The target is a DUF6898 domain-containing protein from Rhodospirillaceae.

Target sequence: MGTHQGNRPMTAKSSMPSRPREVLYEIRQSGAYMRVAAIDAETGIEAVMVGPASASLTTLQHNAARKLAFILSRNETPGR

Starting antibody Fv, numbered sequentially along each chain: VH: EVQLVESGGGLVQPGGSLRLSCAASGFTLSDYDMSWVRQAPGKGLEWVSVISSRGRIYYADSVKGRFTISRHNSKNTLYLQMNSLRAEDTAVYYCARDIVNFDVWGQGTTVTVSS VL: DIVMTQSPSFLSASVGDRVTITCRASQGIMNFLAWYQQKPGKAPKLLIYAASYLHSGVPSRFSGSGSGTEFTLTISSLQPEDFATYYCQQSNDNLRITFGQGTKLEIK

This is the structural model for those sequences.
């Protein structure tokens, strides 16, 4: 089974005793648009970046991750 | 083809409850972030609540603790349970799909909270 | 909350005019800004996403620009069908989405 239809999670970069922060990605093409969600695995907080379907996926992932970092830094907790 | 249809609005007394429904067609609702957005008579747009495609839920401060967003995936329907209604909740309520911000909106359903 | 402030709140212009509407964010939102058009009695319609991309089917006379805290919507040559109220909306904080107060555009 080699078919991919969606996200490819990023591996953790931290090697120290604190739990590594893992960011997961969900990538969906919807018509003319590419939607990339960056998801913090620990909290489930999401940040979404959207662009044209022709946009660089790497750029969208990077920008989604930057947006996620901004959201996580704001001392917010998800409403549950 | 792609369509959202709200229902369940009406006249209700302060302190009362209503449940709004938003039926989706032409797409699978649970694949997208879905929001409720309201508009008081003669006023601007106010975001109310979102349920993300992964099931994360957020509310505006003005409704937190009183409103509950949910969905029923096999019915392809989004809900807003509104409790402890106040006069300032009077508005047209829209459901909206979020692919590129709110790219699809329903026609709205009107909620009037009045003695 | 990120407060979105539009200016002007009210604008009157003639067919063929170039119209500019400004939206200001209370803190940086990068390019996570959308513009909507709403005609009386109708649901809003998405015009611009990510500050500068035209949504499918939107006429090319509409354009958006800006980043950070200052954004503009421009209509290069106003048409009679452009009579509407325009809203900006930030999605930098998808936990707390907020809209500007609106700009009502009247056609002379």
């Amino acid at each position: 089974m080699g078919t991919h239809q969606g996200n490819r999670p990023m591996t953790a970069k931290s090697s120290m005793p604190s739990r590594p922060r893992e960011v997961l990605y969900e990538i969906r093409q919807s018509g003319a648009y590419m939607r990339v969600a960056a998801i913090d695995a620990e909290t489930g907080i999401e940040a979404v970046m959207v662009g044209p379907a022709s946009a660089s996926l790497t750029t969208l992932q990077h920008n989604a991750a930057r947006k996620l970092a901004f959201i996580l830094s704001r001392n917010e907790t998800p409403g549950r | 083809e792609v369509q959202l249809v709200e229902s369940g609005g009406g006249l209700v007394q302060p302190g009362g409850s209503l449940r709004l429904s938003c039926a989706a067609s032409g797409f699978t609702l649970s694949d997208y972030d879905m929001s409720w957005v309201r508009q008081a008579p003669g006023k601007g747009l106010e975001w109310v609540s979102v349920i993300s495609s992964r099931g994360r839920i957020y509310y505006a401060d003005s409704v937190k603790g009183r409103f509950t967003i949910s969905r029923h995936n096999s019915k392809n329907t989004l809900y807003l349970q509104m409790n402890s209604l106040r006069a300032e909740d009077t508005a047209v309520y829209y459901c909206a799909r979020d692919i590129v911000n709110f790219d699809v909106w329903g026609q709205g359903t009107t909620v009037t909270v009045s003695s | 909350d990120i407060v979105m402030t539009q200016s002007p709140s009210f604008l009157s212009a003639s067919v063929g005019d170039r119209v500019t509407i400004t939206c200001r964010a209370s803190q940086g939102i990068m390019n996570f800004l959308a513009w909507y058009q709403q005609k009386p009695g109708k649901a809003p319609k998405l015009l611009i996403y990510a500050a500068s991309y035209l949504h499918s089917g939107v006429p090319s006379r509409f354009s958006g620009s800006g980043s950070g805290t200052e954004f503009t919507l421009t209509i290069s040559s106003l048409q009679p069908e452009d009579f509407a109220t325009y809203y900006c909306q930030q999605s930098n904080d998808n936990l707390r989405i907020t809209f500007g107060q609106g700009t009502k555009l009247e056609i002379k």

Nothing here has been made or tested: structures and binding effects alike are computed predictions.

Round 1 mutates heavy-chain serine 53 to arginine and isoleucine 57 to threonine, both in CDR-H2. According to the structural model, the pair increases binding. The starting design has no reliable pose, whereas Arg53 now forms a salt bridge with target Glu26 and rests against target Arg35, despite the like charges of Arg35 and nearby Arg28. Thr57 makes no lasting contact. Both mutations carry forward as the running best.

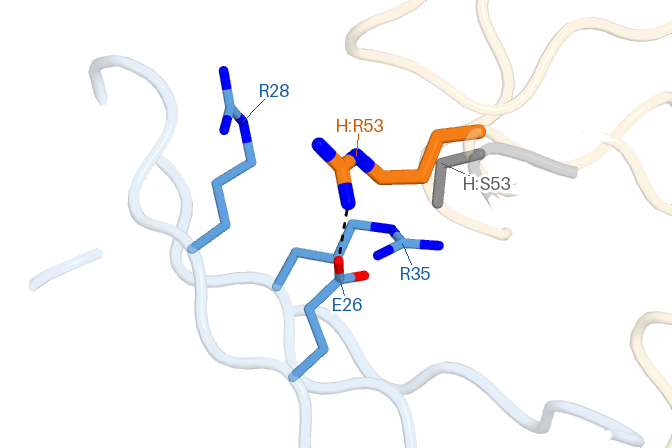
Heavy-chain serine 53 to arginine, with the old side chain gray, the new one orange, and target Glu26, Arg28 and Arg35 blue. Only one of the repeated predictions is pictured each time, with dashes for its possible hydrogen bonds; the description keeps to bonds found in a majority of the models.

Round 2 changes light-chain aspartate 93 to serine and arginine 96 to methionine in CDR-L3. With these installed, the binder is predicted to be far inferior. Asp93 previously lay against target Phe70 and paired with target Arg74, which Arg96 also touched. The variant has no reliable pose, plausibly because that salt bridge is gone.

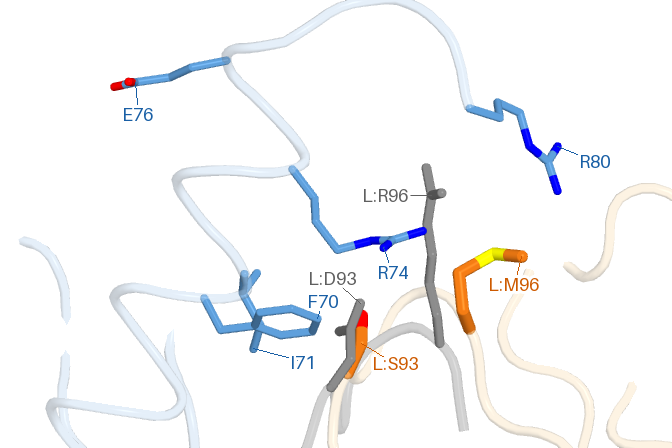
Light-chain aspartate 93 to serine and arginine 96 to methionine, with target Phe70 and Arg74.

Round 3 takes heavy-chain arginine 54 to asparagine and light-chain framework tyrosine 49 to valine. Predicted engagement is reduced relative to the running best. Position 54 trades a salt bridge with target Glu46 and packing on Ile39 for a hydrogen bond to the target's Gly44 backbone. Val49 still meets target Tyr33, with a smaller side chain. Either change could be responsible.

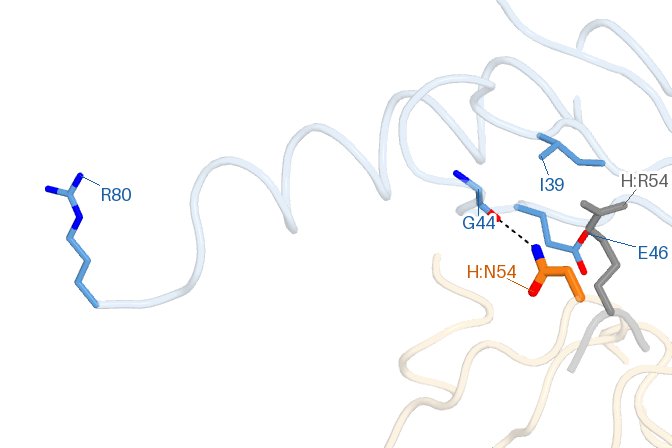
Heavy-chain arginine 54 to asparagine, with target Ile39, Gly44 and Glu46.

Round 4 mutates light-chain asparagine 92 to leucine. The modelled binder matches the running best. Leucine settles against target Lys67 and Phe70, which asparagine only grazed, but gains elsewhere come with losses, including the salt bridge from heavy-chain Asp33 to target Arg35. The mutation is not kept.

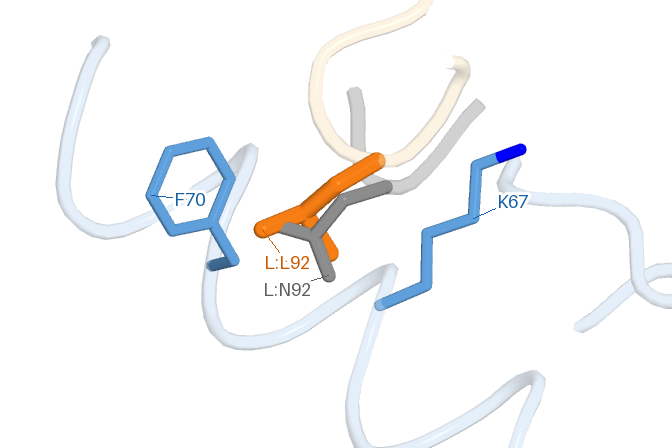
Light-chain asparagine 92 to leucine, with target Lys67 and Phe70.

Round 5 changes heavy-chain aspartate 31 to serine and light-chain leucine 95 to glutamine. In silico, affinity declines. Position 31, in CDR-H1, replaces its salt bridge to target Arg28 with a backbone hydrogen bond. Position 95 gives up packing on target Ile71 for a hydrogen bond to Arg74. These polar contacts apparently fail to repay what is lost.

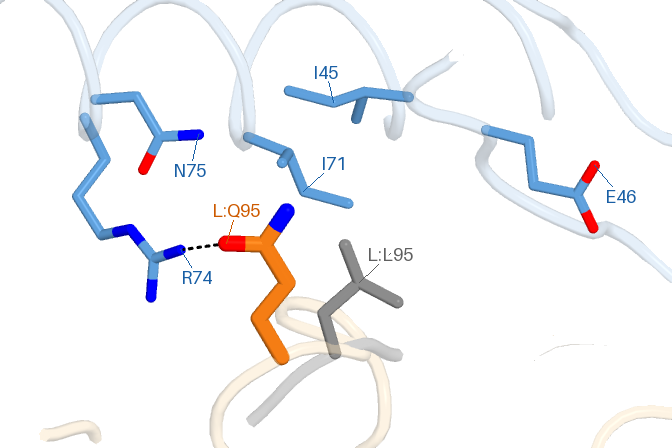
Light-chain leucine 95 to glutamine, with target Ile71 and Arg74.

Round 6 combines light-chain asparagine 92 to leucine with asparagine 94 to aspartate. According to the model, binding increases greatly. Leu92 again covers target Lys67 and Phe70. Asn94 bonded to the target's Val48 backbone; Asp94 instead forms salt bridges with target Lys67 and Arg74 and holds Arg80 through packing and a backbone hydrogen bond. The pose shifts, bringing heavy-chain Asp33, Val50 and Ser52 onto target Arg80. Since Leu92 alone was neutral, the acid among these basic residues is the likely driver, perhaps helped by leucine. Both mutations join the running best.

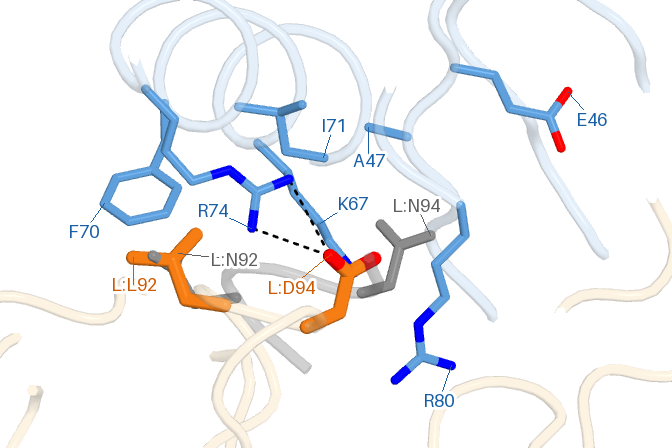
Light-chain asparagine 94 to aspartate and asparagine 92 to leucine, with target Lys67, Phe70, Arg74 and Arg80.

Round 7 takes light-chain tyrosine 49 to asparagine and leucine 95 to tyrosine. The result is predicted to be a much poorer binder. Tyr49 lay on target Val50 and Gly51, while asparagine only brushes Val50. Position 95 leaves target Arg74 and Gly79 for Ile71 and the Glu46 backbone. The pose moves and heavy-chain contacts with target Arg80 disappear, possibly reflecting too little bulk at 49 or too much at 95.

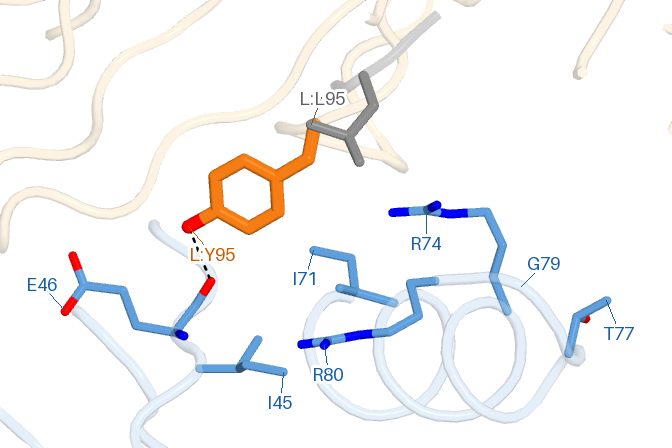
Light-chain leucine 95 to tyrosine, with target Glu46, Ile71, Arg74 and Gly79.

Round 8 mutates light-chain isoleucine 97 to tyrosine. Computed engagement is comparable to the running best. Isoleucine scarcely reached target Arg80, and tyrosine finds no stable partner, so little seems at stake here.

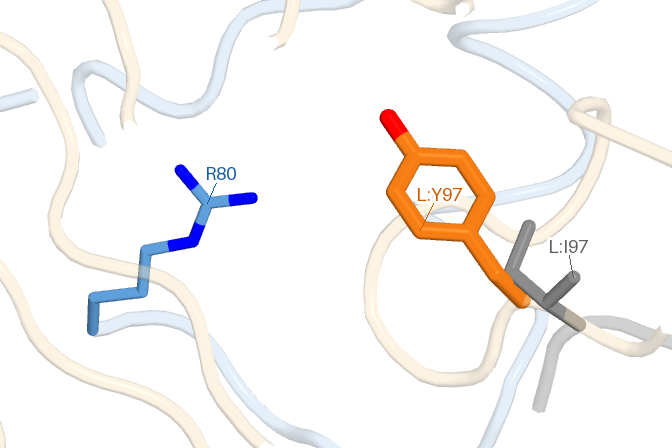
Light-chain isoleucine 97 to tyrosine, with target Arg80.

Round 9 changes heavy-chain aspartate 33 and arginine 53 each to asparagine. The modelled binder underperforms the running best. Asp33's salt bridge to target Arg80 vanishes, as does the one Arg53 now makes with target Glu46. Neighboring heavy-chain contacts with Arg80 also go. Relieving the repulsion between Arg53 and target Arg35 apparently cannot compensate.

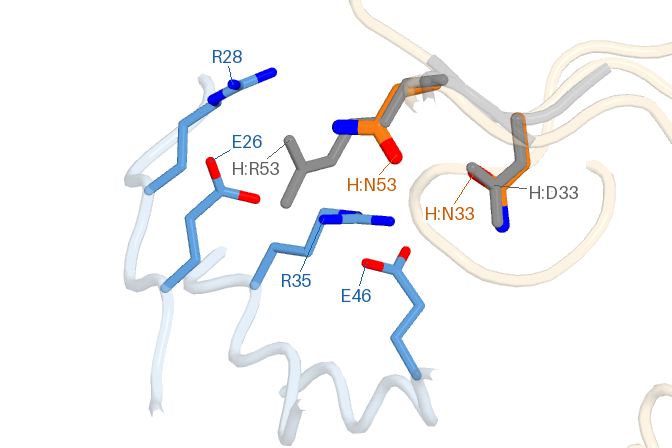
Heavy-chain arginine 53 to asparagine and aspartate 33 to asparagine, with target Arg35 and Glu46 and the old binder overlaid on the new pose.

Round 10 takes light-chain asparagine 31 to valine in CDR-L1. In silico, affinity improves. Both side chains only skim target Met49 and Asn63, so the contacts do not explain the gain. Val31 joins the running best.

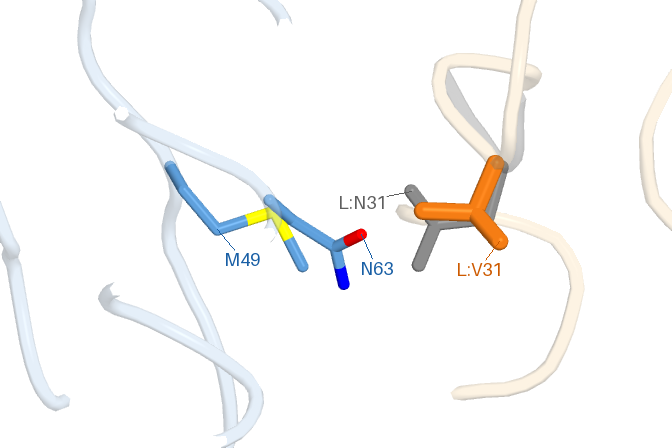
Light-chain asparagine 31 to valine, with target Met49 and Asn63.

Round 11 mutates light-chain methionine 30 to leucine and isoleucine 97 to tyrosine. According to the model, binding is essentially unaffected. Leucine preserves methionine's packing on target Arg66. Tyr97 now rests on target Arg80 and hydrogen-bonds to it, while light-chain Leu95 loses target Gly79. Neither mutation is kept.

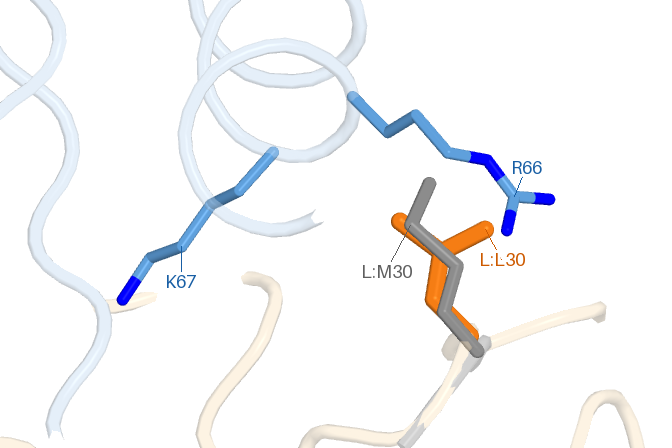
Light-chain methionine 30 to leucine, with target Arg66 and Lys67.

Round 12 changes heavy-chain tyrosine 58 to glutamate and asparagine 101 to phenylalanine. The prediction is a roughly equivalent binder. Position 58 loses its packing on target Thr77 and Gly79 and its bond to the Gly79 backbone. In CDR-H3, Phe101 lies against target Tyr33 and Val50, where asparagine only grazed Val50. Loss and gain may cancel.

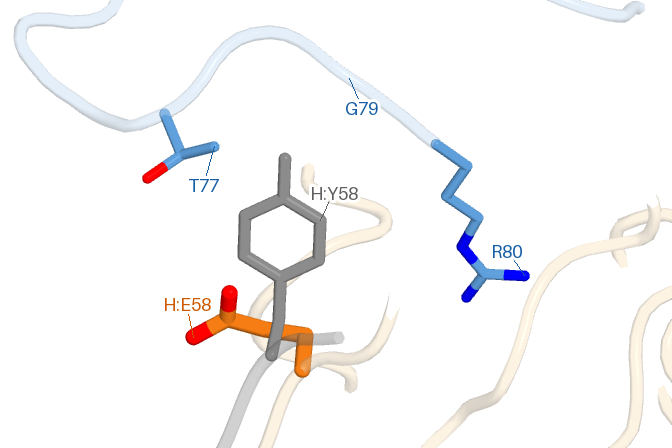
Heavy-chain tyrosine 58 to glutamate, with target Thr77, Gly79 and Arg80.

Round 13 pairs heavy-chain asparagine 101 to aspartate with light-chain methionine 30 to leucine. Predicted engagement stays comparable. Asp101 drops a marginal contact with target Val50, Leu30 again maintains contact with target Arg66, and heavy-chain Val100 replaces Ile99 against target Tyr33.

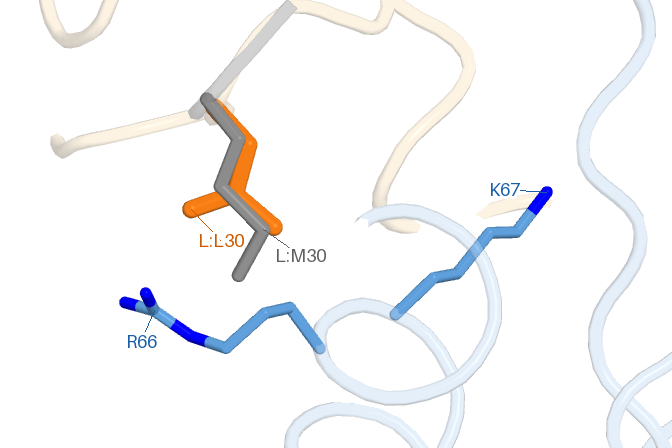
Light-chain methionine 30 to leucine, with target Arg66 and Lys67.

Round 14 takes heavy-chain valine 50 to glutamate and light-chain phenylalanine 32 to aspartate. The modelled binder falls far below the running best. Glu50 loses valine's contact with target Arg80. Asp32 pairs with target Lys67 but surrenders the ring's packing across Met49, Asn63 and Lys67. The pose shifts and other heavy-chain contacts with Arg80 break. Even on this basic surface, acids seem poor substitutes for well-seated hydrophobic groups.

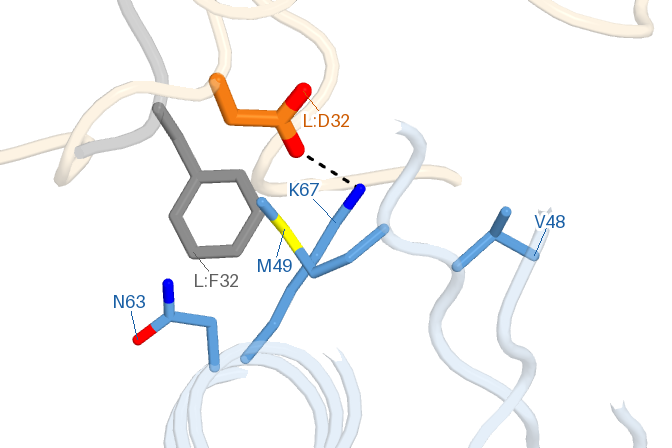
Light-chain phenylalanine 32 to aspartate, with target Met49, Asn63 and Lys67.

Round 15 tests light-chain isoleucine 97 to tyrosine alone, now with Val31 present. In silico, affinity is on par with the running best. Tyrosine again turns a faint contact with target Arg80 into packing and a hydrogen bond, perhaps offset by light-chain Leu95 leaving target Gly79.

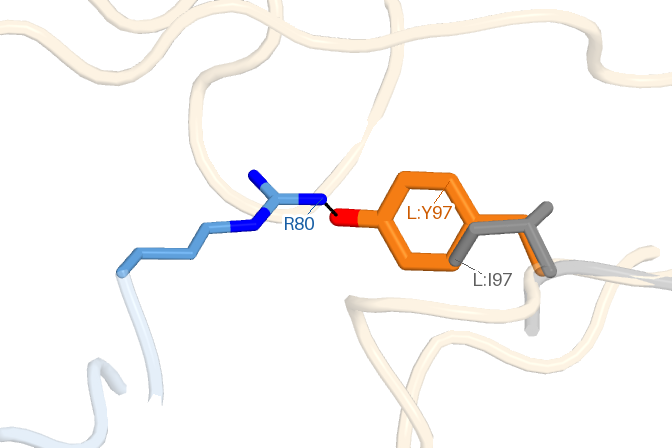
Light-chain isoleucine 97 to tyrosine, with target Arg80.

Round 16 mutates heavy-chain arginine 56 to asparagine and light-chain arginine 96 to serine. According to the model, binding barely changes. Asn56 keeps the hydrogen bond to the target's Arg80 backbone but loses packing there and the bond to Gly79. Heavy-chain Ser52 adds a bond to the Arg80 backbone, possibly compensating. Neither residue at 96 makes steady contact.

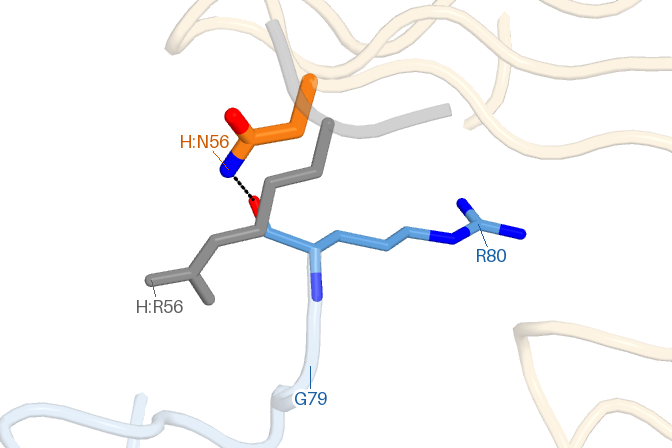
Heavy-chain arginine 56 to asparagine, with target Gly79 and Arg80.

Round 17 changes heavy-chain tyrosine 58 to phenylalanine and light-chain leucine 95 to isoleucine. The binder is expected to be about equivalent. Phe58 loses the hydrogen bond to target Gly79 but keeps its packing and reaches Arg80. Ile95 stays on target Arg74, exchanging Gly79 for Thr77 and Arg80. Similar shapes seem to serve equally well.

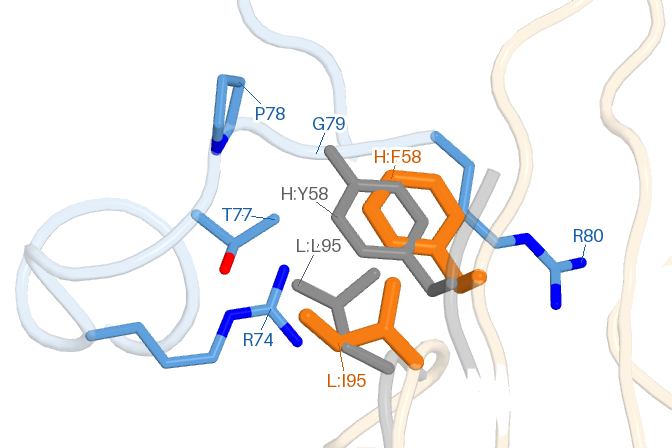
Heavy-chain tyrosine 58 to phenylalanine and light-chain leucine 95 to isoleucine, with target Arg74, Thr77, Gly79 and Arg80.

Round 18 takes heavy-chain aspartate 33 to asparagine and light-chain phenylalanine 32 to isoleucine. Predicted engagement is sharply reduced. Neutral Asn33 loses the salt bridge to target Arg80, and Ile32 retains target Met49 and Lys67 but not Asn63. The pose shifts, stripping further heavy-chain contacts from Arg80. Both positions look sensitive, though neither was changed alone.

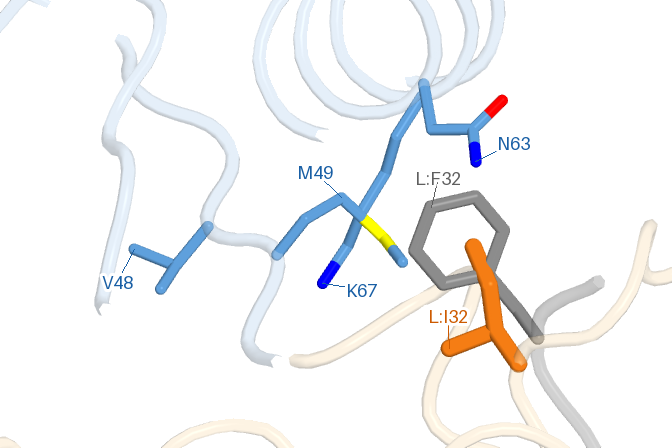
Light-chain phenylalanine 32 to isoleucine, with target Met49, Asn63 and Lys67.

The overall best comes from round 10 and carries heavy-chain Arg53 and Thr57 with light-chain Val31, Leu92 and Asp94. It has a confidently modelled interface and is predicted to bind far better than the start.

Final sequence: VH: EVQLVESGGGLVQPGGSLRLSCAASGFTLSDYDMSWVRQAPGKGLEWVSVISRRGRTYYADSVKGRFTISRHNSKNTLYLQMNSLRAEDTAVYYCARDIVNFDVWGQGTTVTVSS VL: DIVMTQSPSFLSASVGDRVTITCRASQGIMVFLAWYQQKPGKAPKLLIYAASYLHSGVPSRFSGSGSGTEFTLTISSLQPEDFATYYCQQSLDDLRITFGQGTKLEIK

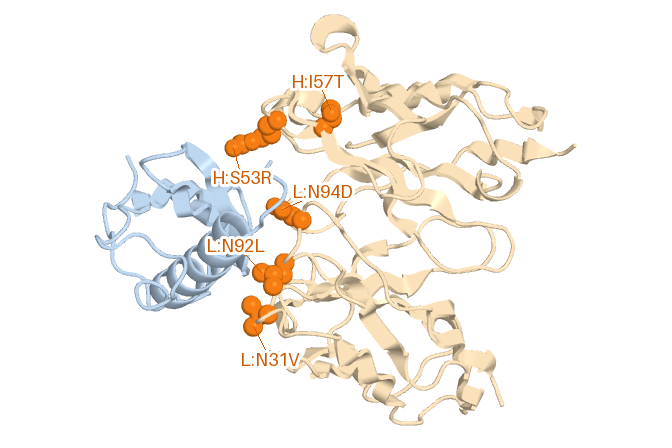
The final complex, with the target pale blue, the binder pale orange and side chains that differ from the start as orange spheres.

The predictions favor well-placed acids facing the target's basic C-terminal region: light-chain Asp93 and Asp94 at Arg74, with Asp94 and heavy-chain Asp33 and Asp98 around Arg80. Heavy-chain Arg53 supplies the opposite charge for target Glu46.

Around those pairs, the models favor hydrophobic and aromatic packing. Light-chain Phe32 spans target Met49, Asn63 and Lys67, and light-chain Tyr49 covers target Tyr33 and Val50 through Pro52. Light-chain Leu92 meets target Phe70, leucine or isoleucine at light-chain 95 meets Arg74, and heavy-chain Val50 meets Arg80. Valine is preferred to asparagine at light-chain 31 for unclear reasons, while heavy-chain 56, 58 and 101 and light-chain 30 and 97 tolerate the replacements tried.

The predictions argue against neutralizing the paired acids, shrinking the light-chain aromatics at 32 and 49, or replacing packed hydrophobic residues with charges, though this evidence comes from double mutations. Above all, they favor keeping the heavy chain's hold on target Arg80, which loosens in every predicted decline once that pose is established.